User: The target is the large ribosomal subunit protein uL29 from an unclassified Chloroflexota bacterium, possibly just one domain of it.
Target sequence: MARKSKQRVDELRGLSDQDLAKELEETYRQIFTARLQLSTRQLANTSLARQTRRQLARIKTIQRERELAALHQAAAGDES
Starting nanobody: QVQLVESGGGLAQAGGSLRLSCAASGRTDSIYTMAWFRQPPGKEREFVAAGRRDGGKTYYADSVKGRFTISRDNAKNTVYLQMNSLKPEDTAVYYCAATRFLTLTQRELYLYWGQGTQVTVSS

Backbone model:
């Protein structure tokens, strides 16, 4: 349970910024597709929909961490 | 909108080899990652190996590293699993899977699945 969630986060942390952005785009696309399928009563896989939303949260957290780290480095470099 | 068809399963002796094939058809231009999963008797489906469309990156479960090799023919939208040094614990239904995601081991993010092919390894 917790171990599997950490593994999923660690897998994402291994992606470059470019690959993480591609994964984010695909995650948004899948969320949109799932909403369309629900509204047309074509929902086939609620587990995929749920896991896609969880994946979005993980990606956003990692991107925010990287953004904050980059701002911190930029601020430290400016003071030097 | 993508169909996956596995072939190559069967019976092997311990120490032997088998080669699995999985052909994708349909809207295959959106597939980025193809993988093999397996379901041993009485167990959950588990990750075996995956390859991305960009070439060079392949990933293996620890239990199969050095024995199994995944390869991919992008022109044919086909993925292969060469299984060497087979052990009885490799006995399982092997499933081909495909996804648009870059993720490799998260079973729940694989969008398309084949019907499976039985691999049985006797001692």
């Amino acid at each position: 349970m917790a171990r599997k969630s950490k593994q999923r986060v660690d897998e994402l942390r291994g992606l470059s910024d470019q690959d993480l952005a591609k994964e984010l785009e695909e995650t948004y696309r899948q969320i949109f597709t799932a909403r369309l399928q629900l509204s047309t009563r074509q929902l086939a896989n609620t587990s995929l929909a749920r896991q896609t939303r969880r994946q979005l949260a993980r990606i956003k957290t990692i991107q925010r961490e990287r953004e904050l780290a980059a701002l911190h480095q930029a601020a430290a470099g400016d003071e030097s | 909108q993508v169909q996956l068809v596995e072939s190559g399963g069967g019976l092997a002796q311990a120490g032997g080899s088998l080669r699995l094939s999985c052909a994708a058809s349909g809207r295959t231009d959106s597939i980025y990652t193809m993988a093999w999963f397996r379901q041993p008797p009485g167990k959950e489906r588990e990750f075996v190996a995956a390859g991305r469309r960009d070439g060079g990156k392949t990933y293996y479960a620890d239990s199969v590293k050095g024995r199994f090799t995944i390869s991919r023919d992008n022109a044919k939208n086909t993925v292969y699993l060469q299984m060497n040094s087979l052990k009885p614990e490799d006995t399982a239904v092997y499933y081909c899977a495909a996804t648009r995601f870059l993720t490799l081991t998260q079973r729940e993010l694989y969008l398309y699945w084949g019907q499976g092919t039985q691999v049985t390894v006797s001692s």
How does this design sit on the target?

Model: It has no reliably predicted pose. All structures and outcomes here are computed, and none comes from an experiment. Numbering runs sequentially along each chain, not by an antibody scheme. Each variant is compared with the baseline, the best design so far.

User: I'm thinking about Leu109His in the binder's CDR3, where no contacts can be assigned yet. Worth it?

Model: Probably not; binding is predicted to fall. The pose remains uncertain, so contacts can't explain why.

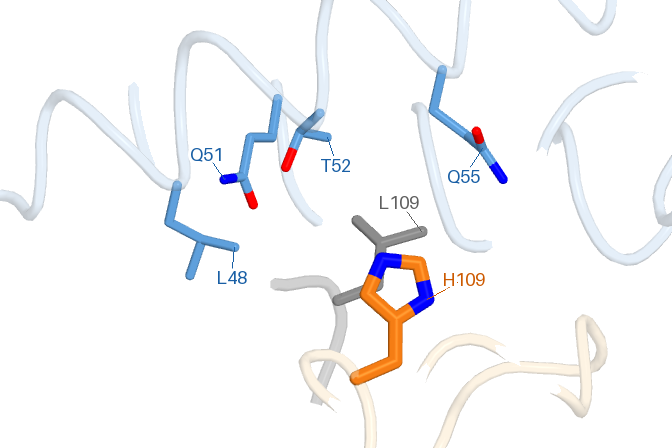
Leu109His near target Leu48, Gln51, Thr52 and Gln55, with the old side chain gray, the new one orange and target residues blue. Each close-up shows one of several predicted models, with close polar atoms joined by dashes; some don't hold up in repeat predictions, and the text doesn't count them.

User: Is Arg100Thr, also in CDR3 and without known contacts, predicted to improve on the baseline?

Model: Yes, an improvement, and it becomes the baseline. A confident pose appears, with Thr100 lying against target Glu26 and hydrogen-bonding to it and Gln30. A compact polar side chain may let the loop settle against the helix.

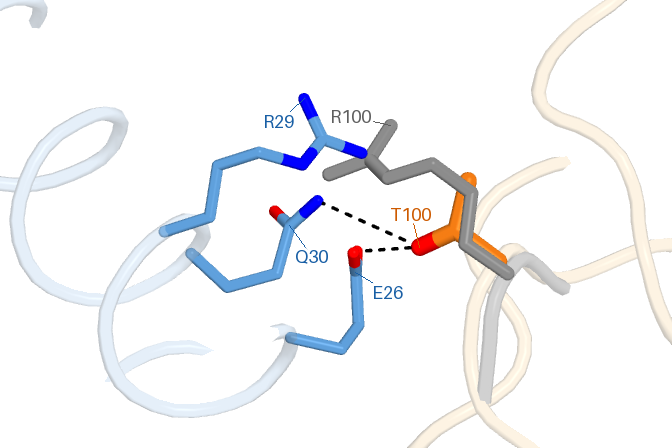
Arg100Thr with target Glu26, Arg29 and Gln30.

User: Evaluate Arg52Ser in CDR2. The arginine only grazes target Leu15 and Asp19.

Model: It probably underperforms the baseline. Serine makes no lasting target contact. The arginine's positive charge may help near Asp19 despite so light a touch.

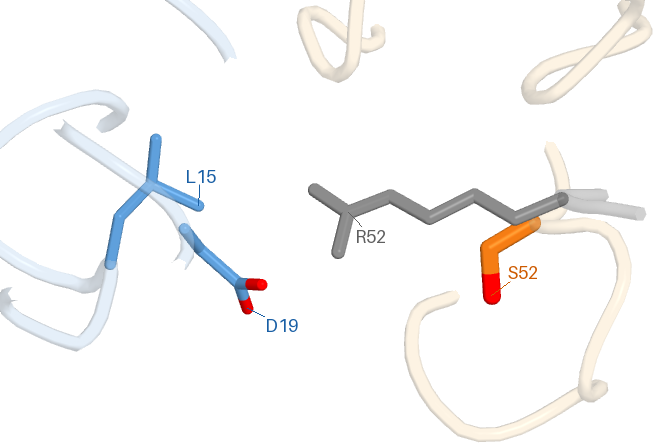
Arg52Ser with target Leu15 and Asp19.

User: Verdict on Gln106Asn? This CDR3 glutamine rests against target Arg8 and hydrogen-bonds to it.

Model: Beneficial in the prediction, so it is carried forward. Asparagine keeps both contacts. Being one carbon shorter, it may hold the same amide with less freedom to move.

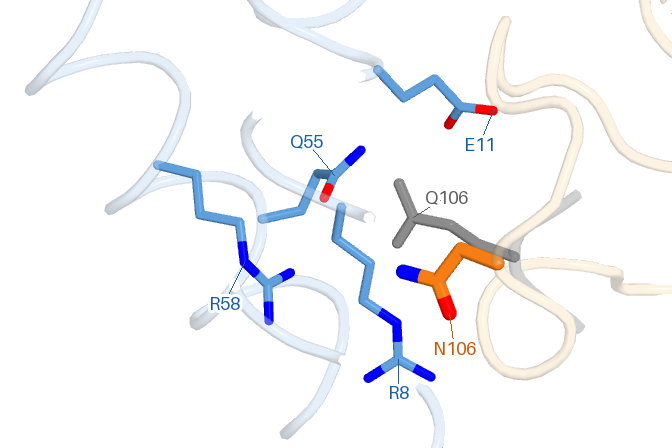
Gln106Asn with target Arg8, Glu11, Gln55 and Arg58.

User: Is Glu108Asp worth it? The CDR3 glutamate forms a salt bridge with target Arg8 and leans on Gln51.

Model: Probably, yes. A gain in binding is predicted, and Asp108 joins the baseline. The contacts are unchanged, so a neater fit for the shorter acid is only a guess.

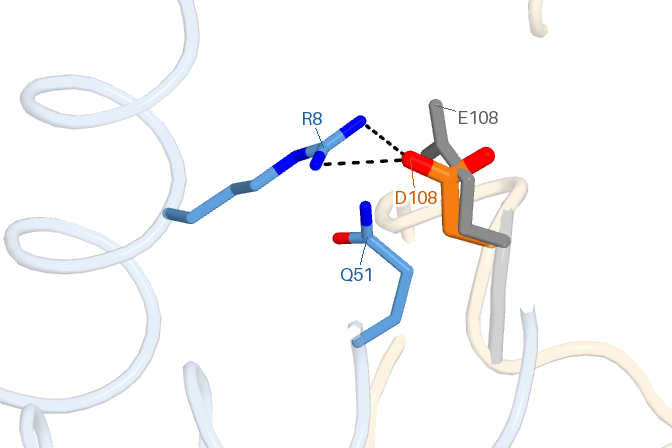
Glu108Asp with target Arg8 and Gln51.

User: In this baseline, Thr100 touches and hydrogen-bonds to target Glu26. Is Thr100Asn predicted to be an improvement?

Model: No, a step backward. Asparagine keeps those contacts, and binder Leu111 reaches target Gln30, but binder Leu102 stops packing against target Glu23. Threonine's branched shape may position the loop better.

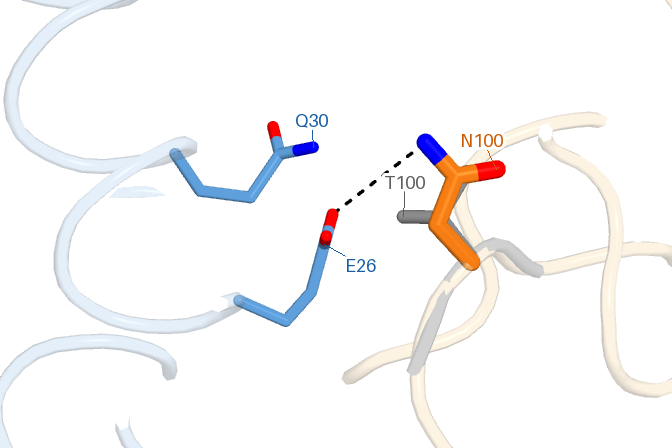
Thr100Asn with target Glu26 and Gln30.

User: How does Phe101His compare? This CDR3 ring lies across target Glu23, Glu26, Thr27 and Gln30.

Model: It probably underperforms the baseline by a wide margin. Histidine adds a hydrogen bond to Glu23 but loses Gln30, and binder Thr103 loses its backbone bond to Glu23. The patch seems to prefer a larger, nonpolar ring.

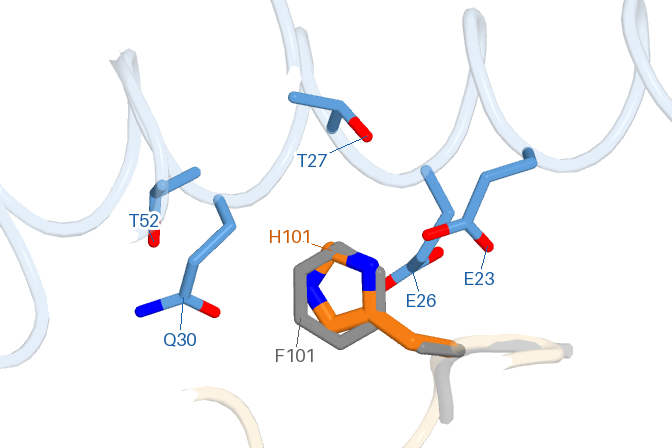
Phe101His with target Glu23, Glu26, Thr27, Gln30 and Thr52.

User: And the verdict on Phe101Gly, at that same patch?

Model: Strongly detrimental, by prediction. Glycine merely brushes target Glu23, Glu26 and Gln30. Binder Leu109 picks up target Thr52, but Thr100's packing on Glu26, Thr103's backbone bond to Glu23 and Asp108's salt bridge to Arg8 all go. The ring likely anchors the whole loop.

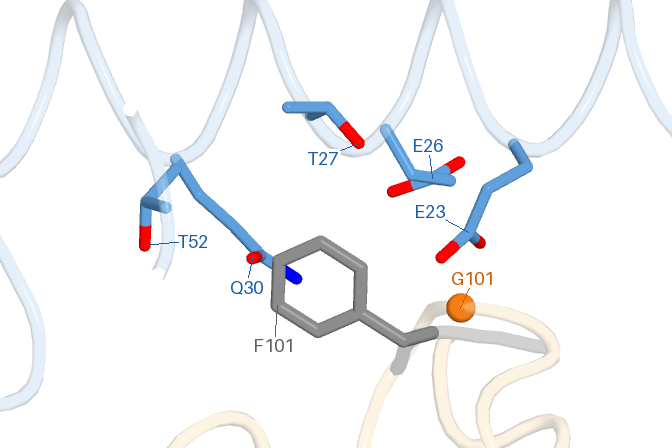
Phe101Gly with target Glu23, Glu26, Thr27, Gln30 and Thr52.

User: Thr103 in CDR3 hydrogen-bonds to target Glu11 and, through its backbone, to Glu23. Is Thr103Ile worth trying?

Model: Probably not; binding is predicted to fall sharply. The backbone bond survives, isoleucine nestles against target Glu11 and Leu12, and binder Thr105 also presses on Glu11. That packing apparently cannot replace a hydroxyl bonded to the carboxylate.

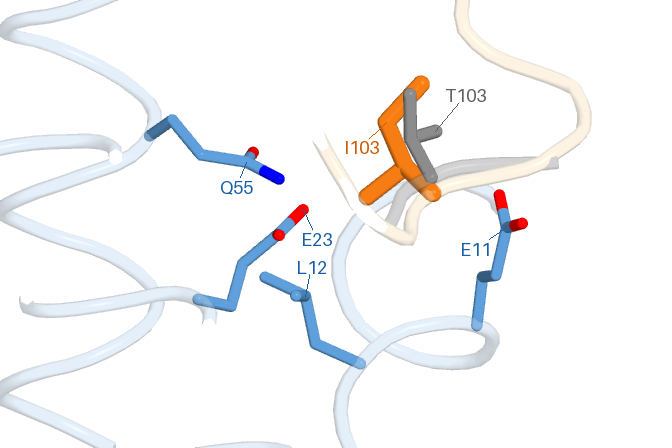
Thr103Ile with target Glu11, Leu12, Glu23 and Gln55.

User: Would Thr100Arg, restoring the original residue where threonine bonds to target Glu26, be a predicted improvement?

Model: No, a large step backward, although arginine packs and forms a salt bridge with Glu26 and hydrogen-bonds to target Gln30. Those contacts don't explain the loss; a long side chain may simply suit this spot poorly.

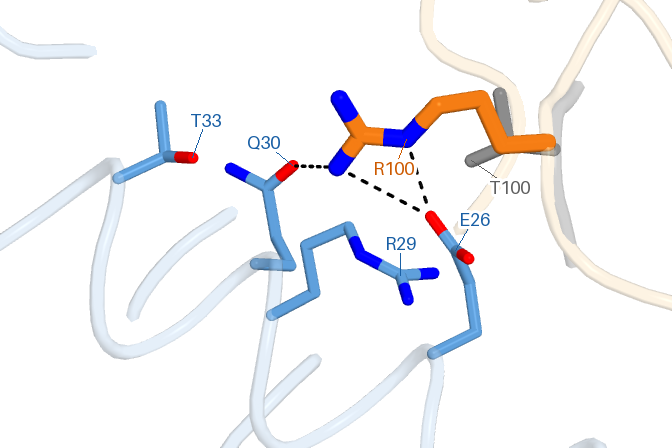
Thr100Arg with target Glu26, Arg29, Gln30 and Thr33.

User: Evaluate Leu111Arg. The CDR3 leucine sits against target Leu48.

Model: It probably matches the baseline, which keeps leucine. Arginine still touches Leu48, presumably with its hydrocarbon stem, and binder Phe101 gains contact with target Thr52.

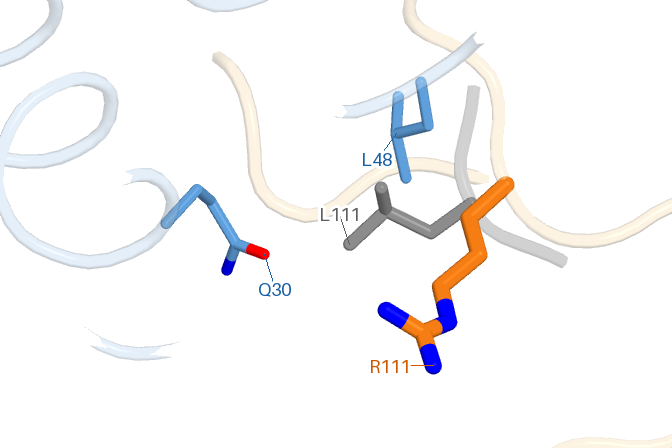
Leu111Arg with target Gln30 and Leu48.

User: Verdict on Tyr32Phe in CDR1, where tyrosine just skims target Lys22?

Model: Neutral in the prediction, so tyrosine stays. Phenylalanine has no persistent target contact, suggesting the hydroxyl contributes little.

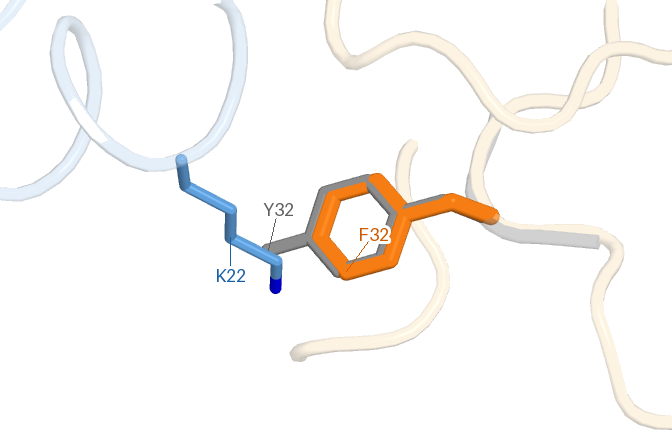
Tyr32Phe with target Lys22.

User: What about Arg52Val together with Phe101Tyr? Arg52 grazes target Leu15 and Asp19, while Phe101 covers Glu23, Glu26, Thr27 and Gln30.

Model: Probably not worth it; predicted binding drops steeply, and the pose becomes unreliable. Losing the arginine, adding a hydroxyl to the ring, or both could be responsible.

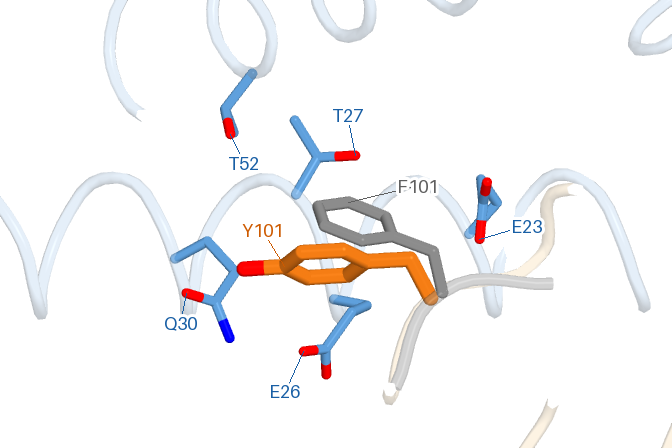
Phe101Tyr, laid onto the earlier design's pose, with target Glu23, Glu26, Thr27, Gln30 and Thr52.

User: Asn106 touches and hydrogen-bonds to target Arg8. Is Asn106Asp predicted to beat the baseline?

Model: No, it falls far behind. Aspartate stays against Arg8 and forms a salt bridge, but binder Thr105 loses its backbone bond to target Glu11. Another negative charge near Glu11 and binder Asp108 may unsettle the loop.

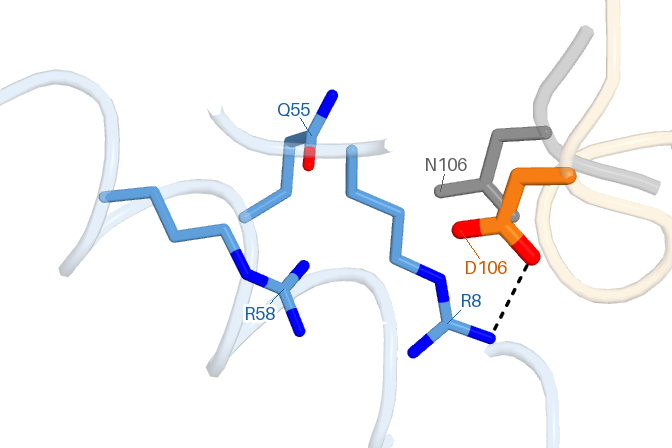
Asn106Asp with target Arg8, Gln55 and Arg58.

User: How does Leu111Phe fare, replacing the leucine against target Leu48?

Model: It probably underperforms the baseline. The ring touches target Gln30 as well as Leu48, but its rigid bulk may fit awkwardly between them.

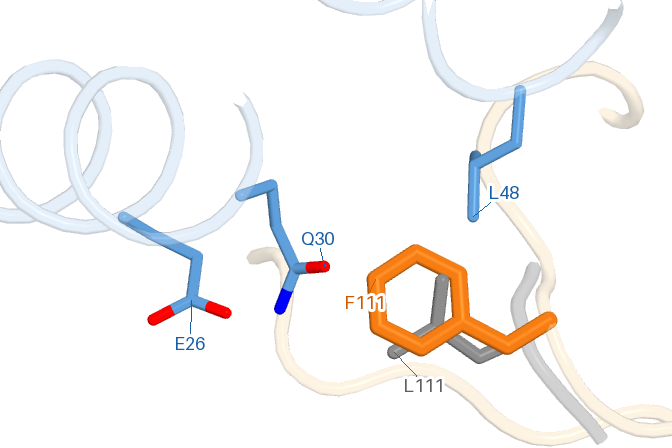
Leu111Phe with target Glu26, Gln30 and Leu48.

User: Verdict on Leu111Trp, at the same contact with target Leu48?

Model: Predicted to be very detrimental. Tryptophan also reaches target Gln30 and Leu48. The penalty grows with ring size while flexible arginine is tolerated, which suggests crowding.

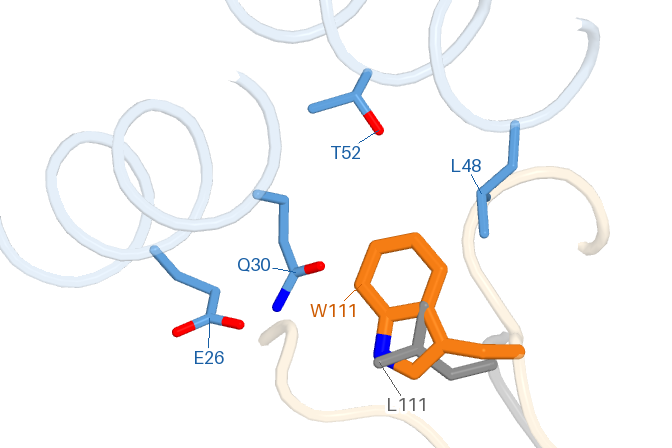
Leu111Trp with target Glu26, Gln30, Leu48 and Thr52.

User: I'm considering Asn106Met, replacing the amide that bonds to target Arg8. Worth it?

Model: Probably not; a large loss of binding is expected. Methionine touches target Arg8, Leu12 and Gln55 but gives up the hydrogen bond. This position seems to need a short, neutral polar group.

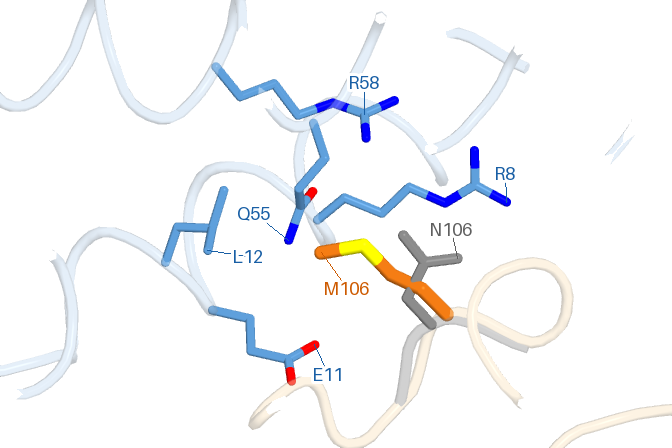
Asn106Met with target Arg8, Glu11, Leu12, Gln55 and Arg58.

User: In CDR3, Arg107 sits near the like charge of target Lys4, and Leu111 touches target Leu48. Is Arg107Glu with Leu111Gln a predicted improvement?

Model: Yes, and both enter the baseline. Glu107 forms a salt bridge with Lys4. Gln111 keeps Leu48 and hydrogen-bonds to target Gln30, while binder Phe101 gains target Thr52. Turning repulsion into attraction and adding a hydrogen bond could each help, but neither edit is tested alone.

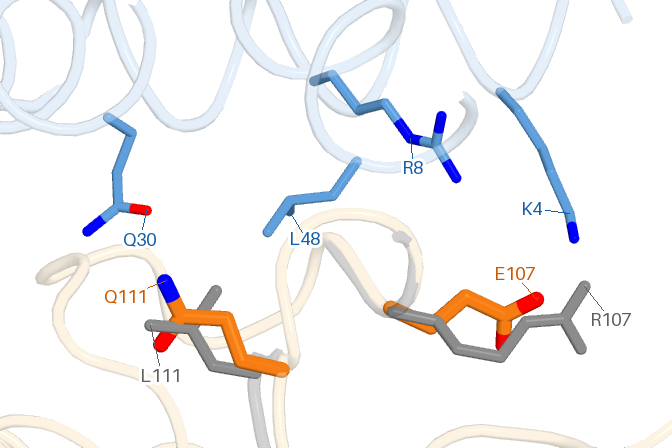
Arg107Glu and Leu111Gln with target Lys4, Arg8, Gln30 and Leu48.

User: Evaluate Arg52Glu, changing the residue that lightly touches target Leu15 and Asp19.

Model: It probably underperforms the baseline. Glutamate finds no stable target contact, and binder Tyr32 comes off target Lys22. As with serine, losing the positive charge near Asp19 may be the cost.

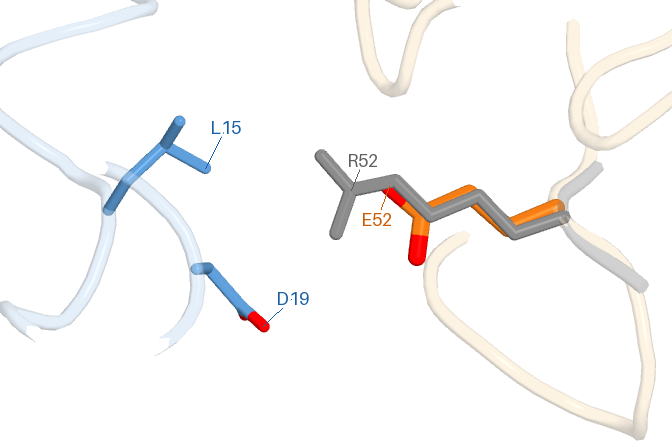
Arg52Glu with target Leu15 and Asp19.

User: Which design is best overall?

Model: The one carrying Arg100Thr, Gln106Asn, Arg107Glu, Glu108Asp and Leu111Gln. It is predicted to bind far better than the start, with a confidently modelled interface.
Final sequence: QVQLVESGGGLAQAGGSLRLSCAASGRTDSIYTMAWFRQPPGKEREFVAAGRRDGGKTYYADSVKGRFTISRDNAKNTVYLQMNSLKPEDTAVYYCAATTFLTLTNEDLYQYWGQGTQVTVSS

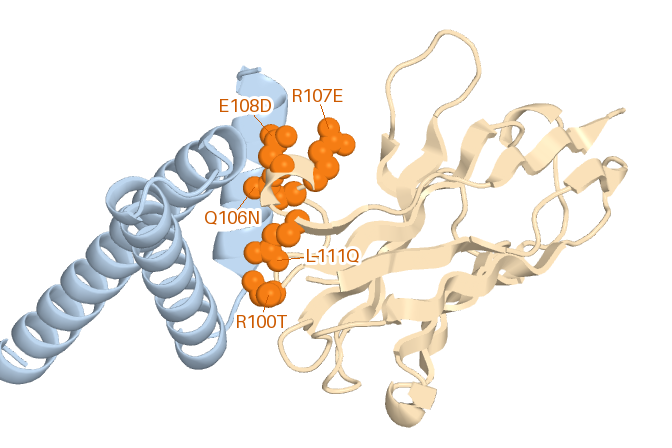
The final complex, with the target pale blue, the binder pale orange and side chains that differ from the start as orange spheres.

User: What does this target want from a binder?

Model: The predictions favor a CDR3 that carries nearly the whole interface against the target's helices. Phe101 supplies a nonpolar ring over target Glu23, Glu26, Thr27, Gln30 and Thr52. Beside it, Leu102 packs against target Asp19, Lys22 and Glu23, and Leu109 against Gln51 and Gln55.

Small polar side chains suit the hydrogen-bonding positions: Thr100 for target Glu26 and Gln30, Thr103 for Glu11, and neutral Asn106 for Arg8. Binder Leu104 and Thr105 also hold Glu11 through their backbones. Acids at binder positions 107 and 108 pair with target Lys4 and Arg8. Position 111 accepts a flexible, nonaromatic side chain against target Leu48, and arginine is favored at 52.

The predictions argue against enlarging binder residue 100, shrinking the ring at 101, nonpolar replacements at 103 or 106, an acid at 106, and aromatic rings at 111. Extra contacts, even salt bridges, do not by themselves mean better predicted binding.